Antibody substitutions against a Cro/Cl family transcriptional regulator

The site on this Cro/Cl family transcriptional regulator, from the Terrabacteria group, poses a problem of mixed charge. A run of lysines lies near several acidic side chains, with few hydrophobic residues among them, and an antibody Fv has to accommodate them all. Every structure and binding outcome here is computed rather than measured.

Target sequence: MIKNNISEIMKKKKMNITQLSEESSLHRNIISRLINNKTNGIDFSTMNKLCKALECQVGDLFIYIEE

Starting Fv: VH: QVQLPESGPRLVKPSETLSLTCSVSGESISNGHFRWTWIRQHPGKGLEWIGNIRRSGFARYSPSLKTRLTISIDTSKNQFYLRLNSATAADTAVYYCARLYMGSPSSPDFKSGMDVWGQGTTVTVSS VL: DIVMTQSPLSLPVTPGEPASISCRSSQSDDDDFGYDDVDWYLQKPGQSPQLLIYLTSNRFSGVPDRFSGSGSGTYFTLKISRVEAEDVGVYYCMQDTPDQITFGQGTKVEIK

Computed backbone of the complex, before any changes:
């Protein structure tokens, strides 16, 4: 199972959805759906924008958890 | 050995622009873990946050100063700047720069805080 | 609007005795991510502020273990178990939120 850590990183970096949307150029809806696990995937372009805005690595955004 | 000396005019006339420079030494201003911060302290008063800026140029401003305030960064000079337009006597204060550290999210022990401060520079707004 | 309220504002102490400073924050409308932490800073006479405690309870490097922080929600406390003469100065709590950083008014600790 892949765990989504985007909201935890936002908390550490003191960013809300509006600020992340502005800095990443992602629509608020896209960020909201990702945070709430309402999506079945994420493209590389979206991952790139998140990592740049949150100043983190892809491995910070998503964690694989066994069983 | 990270140092954050503040510099700029110590006397500013009312209605003019208060302009300060923070020169960063011993560390790269392009480090993404930092928020480059301005803080001031009025005579006999407490600390007041002015704003901060990321290496990308994204800045945050105190709501009370936002309409007069610009913070900017020049990574090639390893400096960041404060501009406060339409200065008044109420802007008389000691101005500090500081770096706000925000550790790596992947670190098991996330750390944060304003761990390095400049010495402060006194700016007087008076005719 | 975030306001950080410290109490007391003035704290005369006898060396060797404990001291306690409280800090209460007003909460932001945008607190979906939980903004339950404060930092504590000390400004010694004639000096720039220095970090003591980050994330409510973590001592910064080199800070003596007589300093401790605690709290949650909107109420936070800094304690000094045995005050020393070098601990005089003004103590500030600070909260960092997505929109702004806010300091408390400061608590002046002095030897009586």
């Amino acid at each position: 199972m892949i765990k989504n850590n985007i909201s935890e990183i936002m908390k550490k970096k003191k960013m809300n959805i509006t600020q992340l949307s502005e800095e990443s150029s992602l629509h608020r809806n896209i960020i909201s759906r990702l945070i709430n696990n309402k999506t079945n995937g994420i493209d590389f372009s979206t991952m790139n924008k998140l990592c740049k805005a949150l100043e983190c690595q892809v491995g910070d955004l998503f964690i694989y958890i066994e069983e | 050995q990270v140092q954050l000396p503040e510099s700029g005019p110590r006397l500013v006339k009312p209605s003019e622009t208060l302009s300060l420079t923070c020169s960063v030494s011993g560390e790269s201003i392009s480090n993404g873990h930092f928020r480059w911060t301005w803080i001031r302290q009025h005579p006999g008063k407490g600390l007041e946050w002015i704003g901060n800026i990321r290496r990308s140029g994204f800045a945050r401003y105190s709501p009370s100063l936002k309409t007069r305030l610009t913070i900017s960064i020049d990574t090639s000079k390893n400096q960041f700047y404060l501009r406060l337009n339409s200065a008044t006597a109420a802007d008389t204060a000691v101005y500090y720069c500081a770096r706000l550290y925000m550790g790596s999210p992947s670190s098991p022990d996330f750390k944060s805080g304003m761990d390095v401060w400049g010495q402060g520079t006194t700016v007087t707004v008076s005719s | 609007d975030i306001v950080m309220t410290q109490s007391p504002l003035s704290l005369p102490v006898t060396p060797g005795e404990p001291a306690s400073i409280s800090c209460r924050s007003s909460q932001s409308d945008d607190d979906d991510f939980g903004y339950d932490d404060v930092d504590w800073y000390l400004q010694k006479p004639g000096q720039s502020p220095q970090l003591l405690i980050y994330l409510t309870s973590n001592r910064f490097s080199g800070v003596p273990d007589r300093f401790s922080g605690s709290g949650s929600g909107t109420y936070f406390t800094l304690k000094i178990s045995r005050v020393e003469a070098e601990d005089v100065g003004v103590y500030y709590c600070m909260q960092d939120t997505p929109d702004q950083i806010t300091f408390g008014q400061g608590t002046k600790v002095e030897i009586k």

Numbering is sequential along each chain, not by an antibody scheme. Antibody residues are marked heavy or light, and unmarked residues belong to the target.

In the starting model, the first baseline, heavy Arg35 forms a salt bridge with Glu55, while heavy Arg54 pairs with Glu23 and Glu55. CDR-H3 lies along Lys12, Lys13 and Lys14, and CDR-L3 meets the loop from Lys14 to Asn16.

The first design carries heavy P105F in CDR-H3. The proline rests against Ile9, Lys13, Cys56 and Asp60, and its backbone hydrogen-bonds to Lys12. Here's what P105F does in the prediction: it lowers affinity. Phenylalanine contacts Asn5, Glu8, Ile9, Lys12 and Asp60 but gives up Lys13, Cys56 and the hydrogen bond. The larger ring probably cannot sit where proline does.

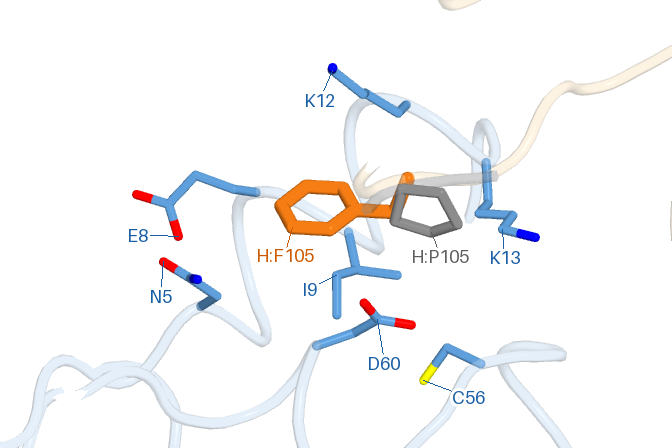
Heavy P105F near Ile9, Lys12, Lys13 and Asp60, with the old side chain gray, the new one orange and target residues blue. These views use one predicted model apiece and draw its polar contacts as dashes; the text goes by what most predictions agree on, which may be fewer bonds.

Light P98Y replaces a CDR-L3 proline that lies against Lys14, Met15 and Asn16 and bonds through its backbone to Gln19. Under P98Y, predicted affinity goes down sharply. The tyrosine has no reliable placement, so it is only an inference that this close approach needs proline's small size or backbone shape.

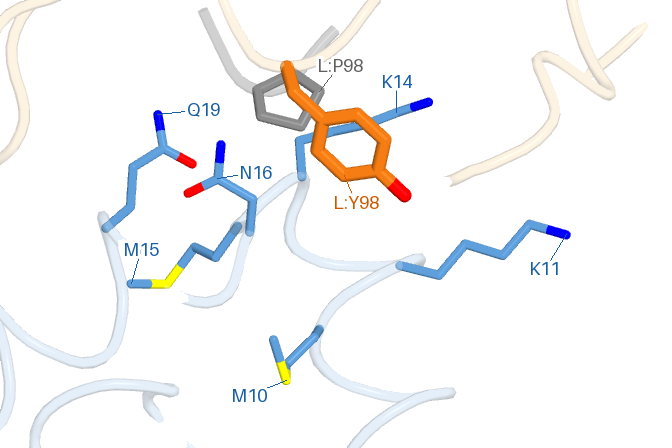
Light P98Y beside Lys14, Met15, Asn16 and Gln19.

Heavy G32N and heavy F58R come together. The CDR-H1 glycine grazes Glu55, and the CDR-H2 phenylalanine leans on Glu22 and Glu23. Put simply, the pair is predicted to make the antibody stick much less tightly. Neither new side chain can be placed with confidence, and this design alone cannot divide the blame.

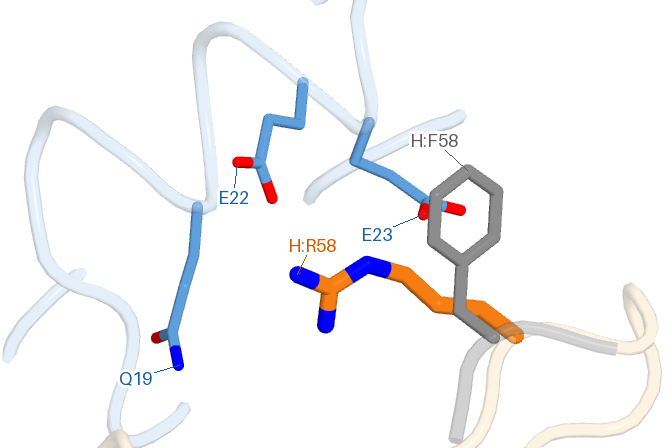
Heavy F58R, from the paired design, with Gln19, Glu22 and Glu23.

Heavy F58R alone removes the same ring from Glu22 and Glu23. My guess, from the model, is that it weakens binding. Arginine looks like a natural partner for glutamates, but no dependable pose emerges. Its length and flexibility may outweigh the matching charge.

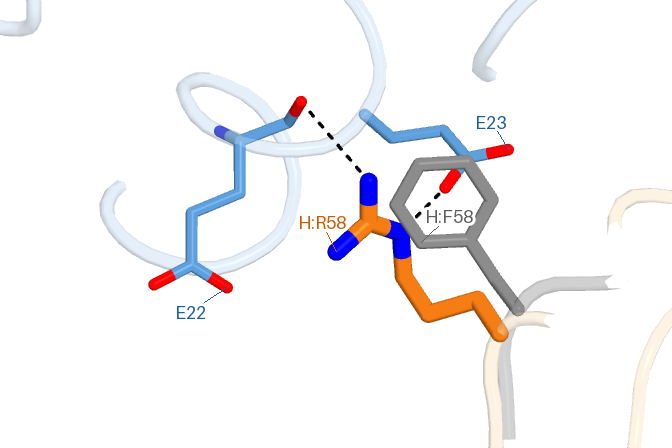
Heavy F58R beside Glu22 and Glu23.

Heavy R60W changes a CDR-H2 arginine that only brushes Gln19. Applied to the baseline, it yields a far looser predicted binder. The geometry is uncertain, and losing so faint a contact does not explain the drop. The bulky indole may crowd the interface.

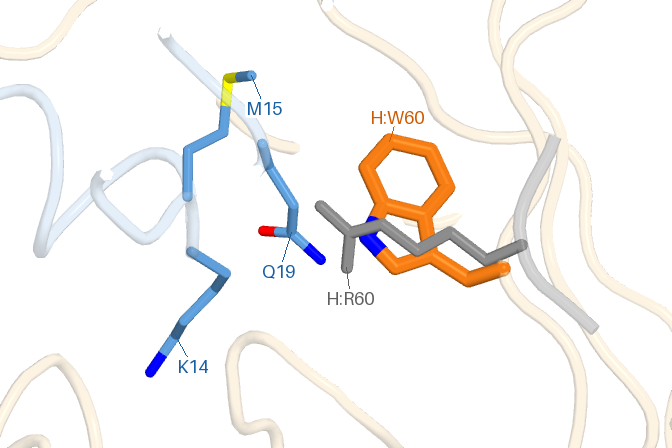
Heavy R60W near Lys14, Met15 and Gln19.

Heavy F58R with heavy R60L alters both the packing against Glu22 and Glu23 and the glancing contact with Gln19. The combination is expected to weaken binding. Heavy Arg58 now forms a salt bridge with Glu23 and a hydrogen bond to the Glu22 backbone, while heavy Leu60 just reaches Gln19. However, heavy Arg35 and heavy Arg54 lose their salt bridges to Glu55, which may cost more than the new pairing returns.

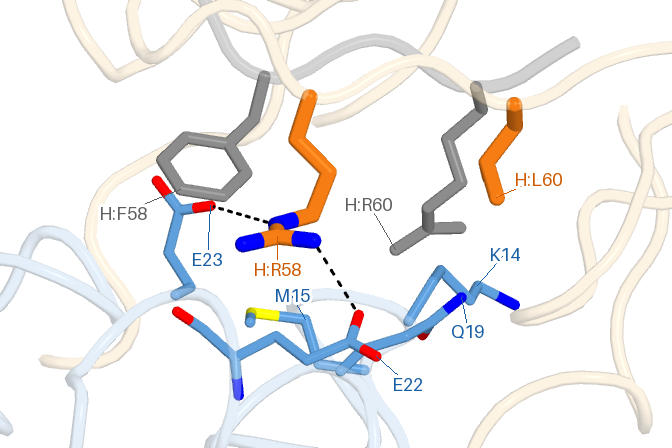
Heavy F58R and R60L with Gln19, Glu22 and Glu23.

The next design combines heavy R55H and heavy M102D. The CDR-H2 arginine skims Glu55, and the CDR-H3 methionine lies along Lys13 and Lys14. Here's what the pair does: it greatly lowers computed affinity. No trustworthy pose is available, and neither substitution is isolated. One possibility is that a short carboxylate cannot replace methionine against the lysines' hydrocarbon stems.

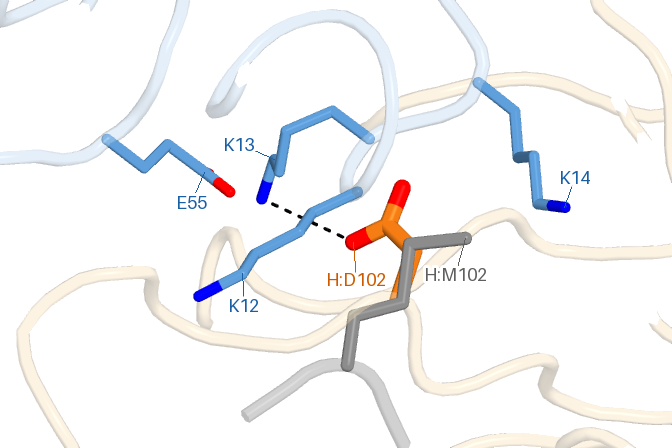
Heavy M102D near Lys12, Lys13, Lys14 and Glu55.

Heavy G32N now appears alone, adding a side chain where glycine hardly meets Glu55. Under this substitution, modelled affinity goes down. The asparagine settles against Glu55, but heavy Arg54 loses its packing against Glu23. In this sequence background, the local gain seems to come at a cost elsewhere.

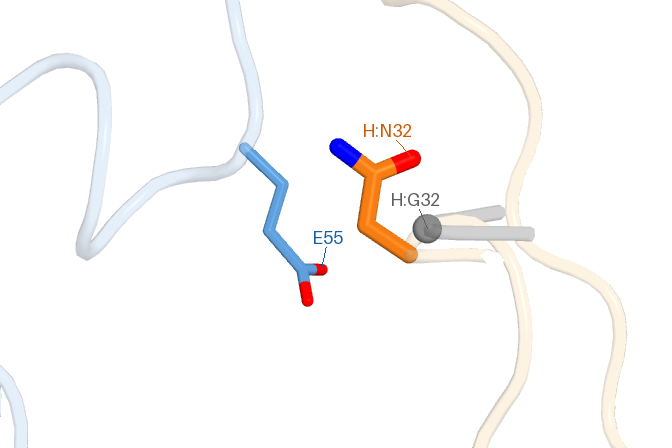
Heavy G32N beside Glu55.

Heavy P105D puts an acid in place of the proline nestled among Ile9, Lys13, Cys56 and Asp60. Put simply, the antibody is predicted to hold on much less tightly. The aspartate's position is unresolved, but charge plausibly fits badly beside nonpolar Ile9 and acidic Asp60. Like phenylalanine, it also removes proline's backbone constraint.

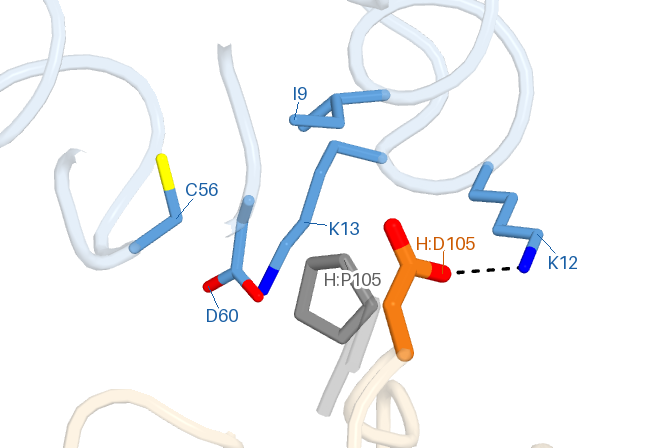
Heavy P105D among Ile9, Lys12, Lys13, Cys56 and Asp60.

Heavy F58I exchanges the ring against Glu22 and Glu23 for a branched aliphatic group. My reading of the prediction is that binding stays about the same, so the baseline stands. Isoleucine contacts the same glutamates, suggesting that aromaticity is dispensable here.

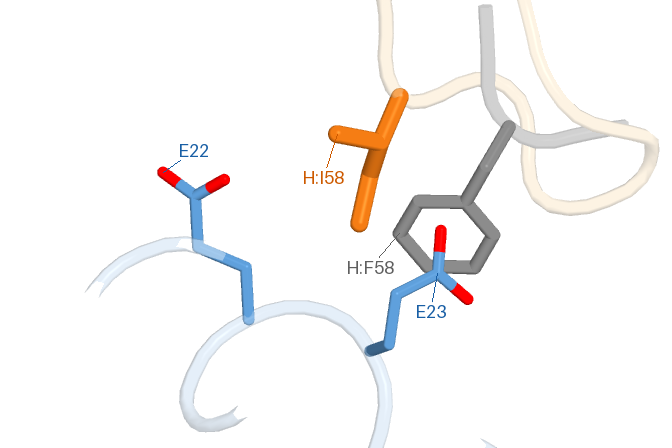
Heavy F58I beside Glu22 and Glu23.

Heavy F110L shrinks a CDR-H3 side chain that rests on Lys12. Applied to the baseline, it yields a looser binder in the model. Leucine cannot be located reliably, but a flat ring may cover the lysine better than a branched chain can.

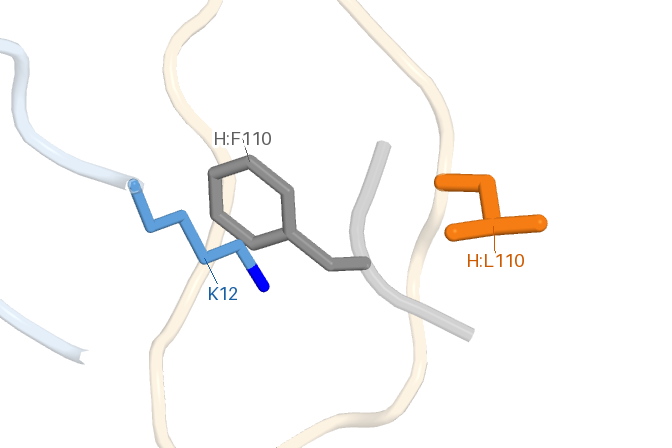
Heavy F110L beside Lys12.

Heavy S104P and heavy S106H flank heavy Pro105. The first serine has no consistent target contact, and the second grazes Asp60. The pair is expected to improve binding, and both enter the baseline. Heavy His106 lies against Asp60 and hydrogen-bonds to it, and heavy Arg54 gains contact with Met15. Heavy Pro104 still makes no steady contact but may stiffen the loop. Either substitution, or both, could supply the gain.

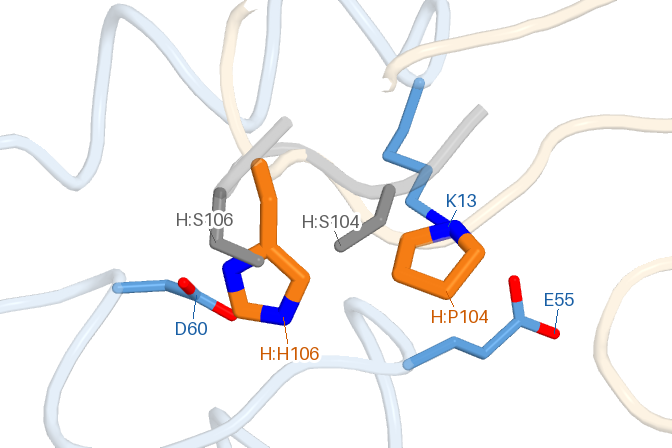
Heavy S104P and S106H with Lys13, Glu55 and Asp60.

Heavy G32N is made on this new baseline, where the glycine still only brushes Glu55. Here's what it does this time: it raises predicted affinity, and it is carried forward. The asparagine again meets Glu55, but now neighbouring heavy His33 also engages, hydrogen-bonding to Lys13 and holding Glu55 through packing and a backbone hydrogen bond. Heavy Arg54 gives up Met15 but keeps Glu23. The altered CDR-H3 may seat the antibody so that CDR-H1 can make use of the added side chain.

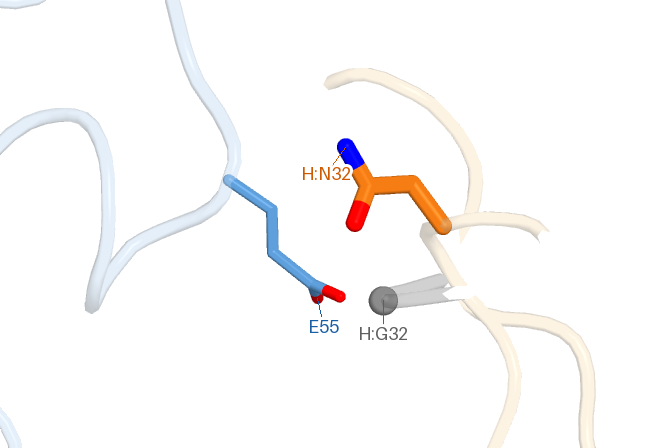
Heavy G32N and nearby Glu55.

Heavy N32S shortens the side chain lying against Glu55. Under N32S, computed affinity holds roughly steady, and asparagine stays in the baseline. Serine keeps the contact, and heavy Arg55 gains a salt bridge to Glu55 without evident benefit. Either small polar residue appears to serve in this background.

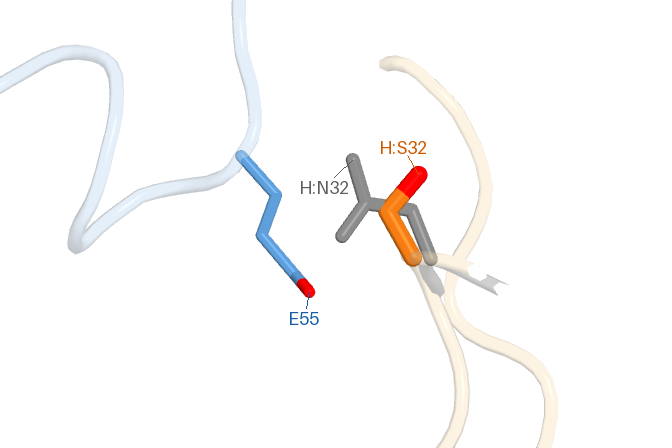
Heavy N32S beside Glu55.

Heavy F58T replaces the phenylalanine against Glu22 and Glu23 with a small hydroxyl-bearing residue. Put simply, it is predicted to make the antibody stick more tightly, and it joins the baseline. Threonine trades the ring's packing for a hydrogen bond to Glu23. A short donor probably suits this carboxylate, since isoleucine offers only packing and arginine may need too much room.

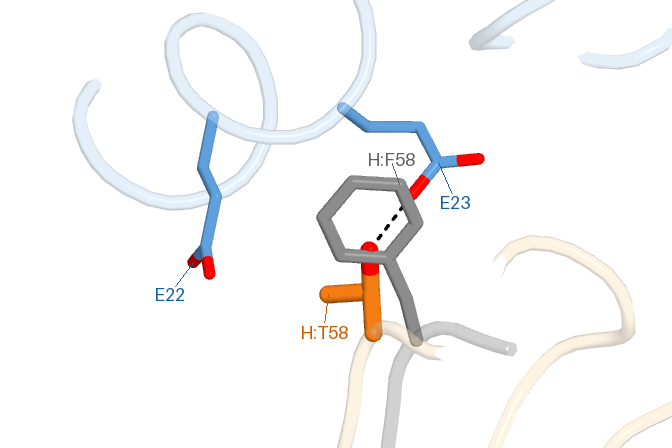
Heavy F58T beside Glu22 and Glu23.

Heavy P104F changes the CDR-H3 proline that has no lasting contact with the target. My guess, going by the computation, is that it weakens binding, so proline is retained. Phenylalanine merely skims Glu55. The contacts do not explain the loss, which may reflect a change in loop shape.

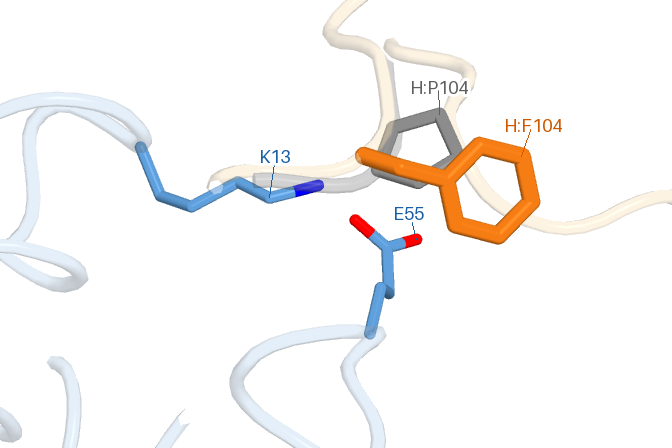
Heavy P104F near Lys13 and Glu55.

The best design overall carries heavy G32N, F58T, S104P and S106H, with the light chain unchanged. It is predicted to bind far better than the start, and its interface is modelled with confidence.

Final Fv: VH: QVQLPESGPRLVKPSETLSLTCSVSGESISNNHFRWTWIRQHPGKGLEWIGNIRRSGTARYSPSLKTRLTISIDTSKNQFYLRLNSATAADTAVYYCARLYMGPPHSPDFKSGMDVWGQGTTVTVSS VL: DIVMTQSPLSLPVTPGEPASISCRSSQSDDDDFGYDDVDWYLQKPGQSPQLLIYLTSNRFSGVPDRFSGSGSGTYFTLKISRVEAEDVGVYYCMQDTPDQITFGQGTKVEIK

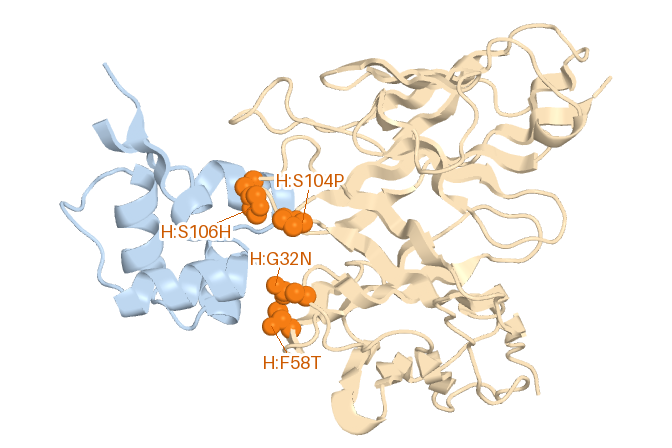
The whole final complex, with the target pale blue, the antibody pale orange and side chains that differ from the start as orange spheres.

Along the target's lysines, the predictions favor close packing and backbone hydrogen bonds. Heavy Pro105 and light Pro98 supply compact rings, heavy Phe110 covers Lys12, and heavy Met102 lies along Lys13 and Lys14. The backbones of heavy Met102 and heavy Gly103 bond to Lys13, and that of light Asp96 to Lys14.

At the acidic residues, the predictions favor keeping the salt bridges of heavy Arg35 and heavy Arg54 and surrounding them with shorter polar groups. Heavy Thr58 and heavy Ser56 bond to Glu23, and heavy His106, introduced with heavy Pro104, bonds to Asp60. With that CDR-H3 in place, asparagine or serine at heavy 32 suits Glu55. The models disfavor large aromatics at heavy 60, 104 and 105 and light 98, as well as leucine at heavy 110. They also disfavor arginine at heavy 58 and aspartate at heavy 105, even though an opposite charge lies near each.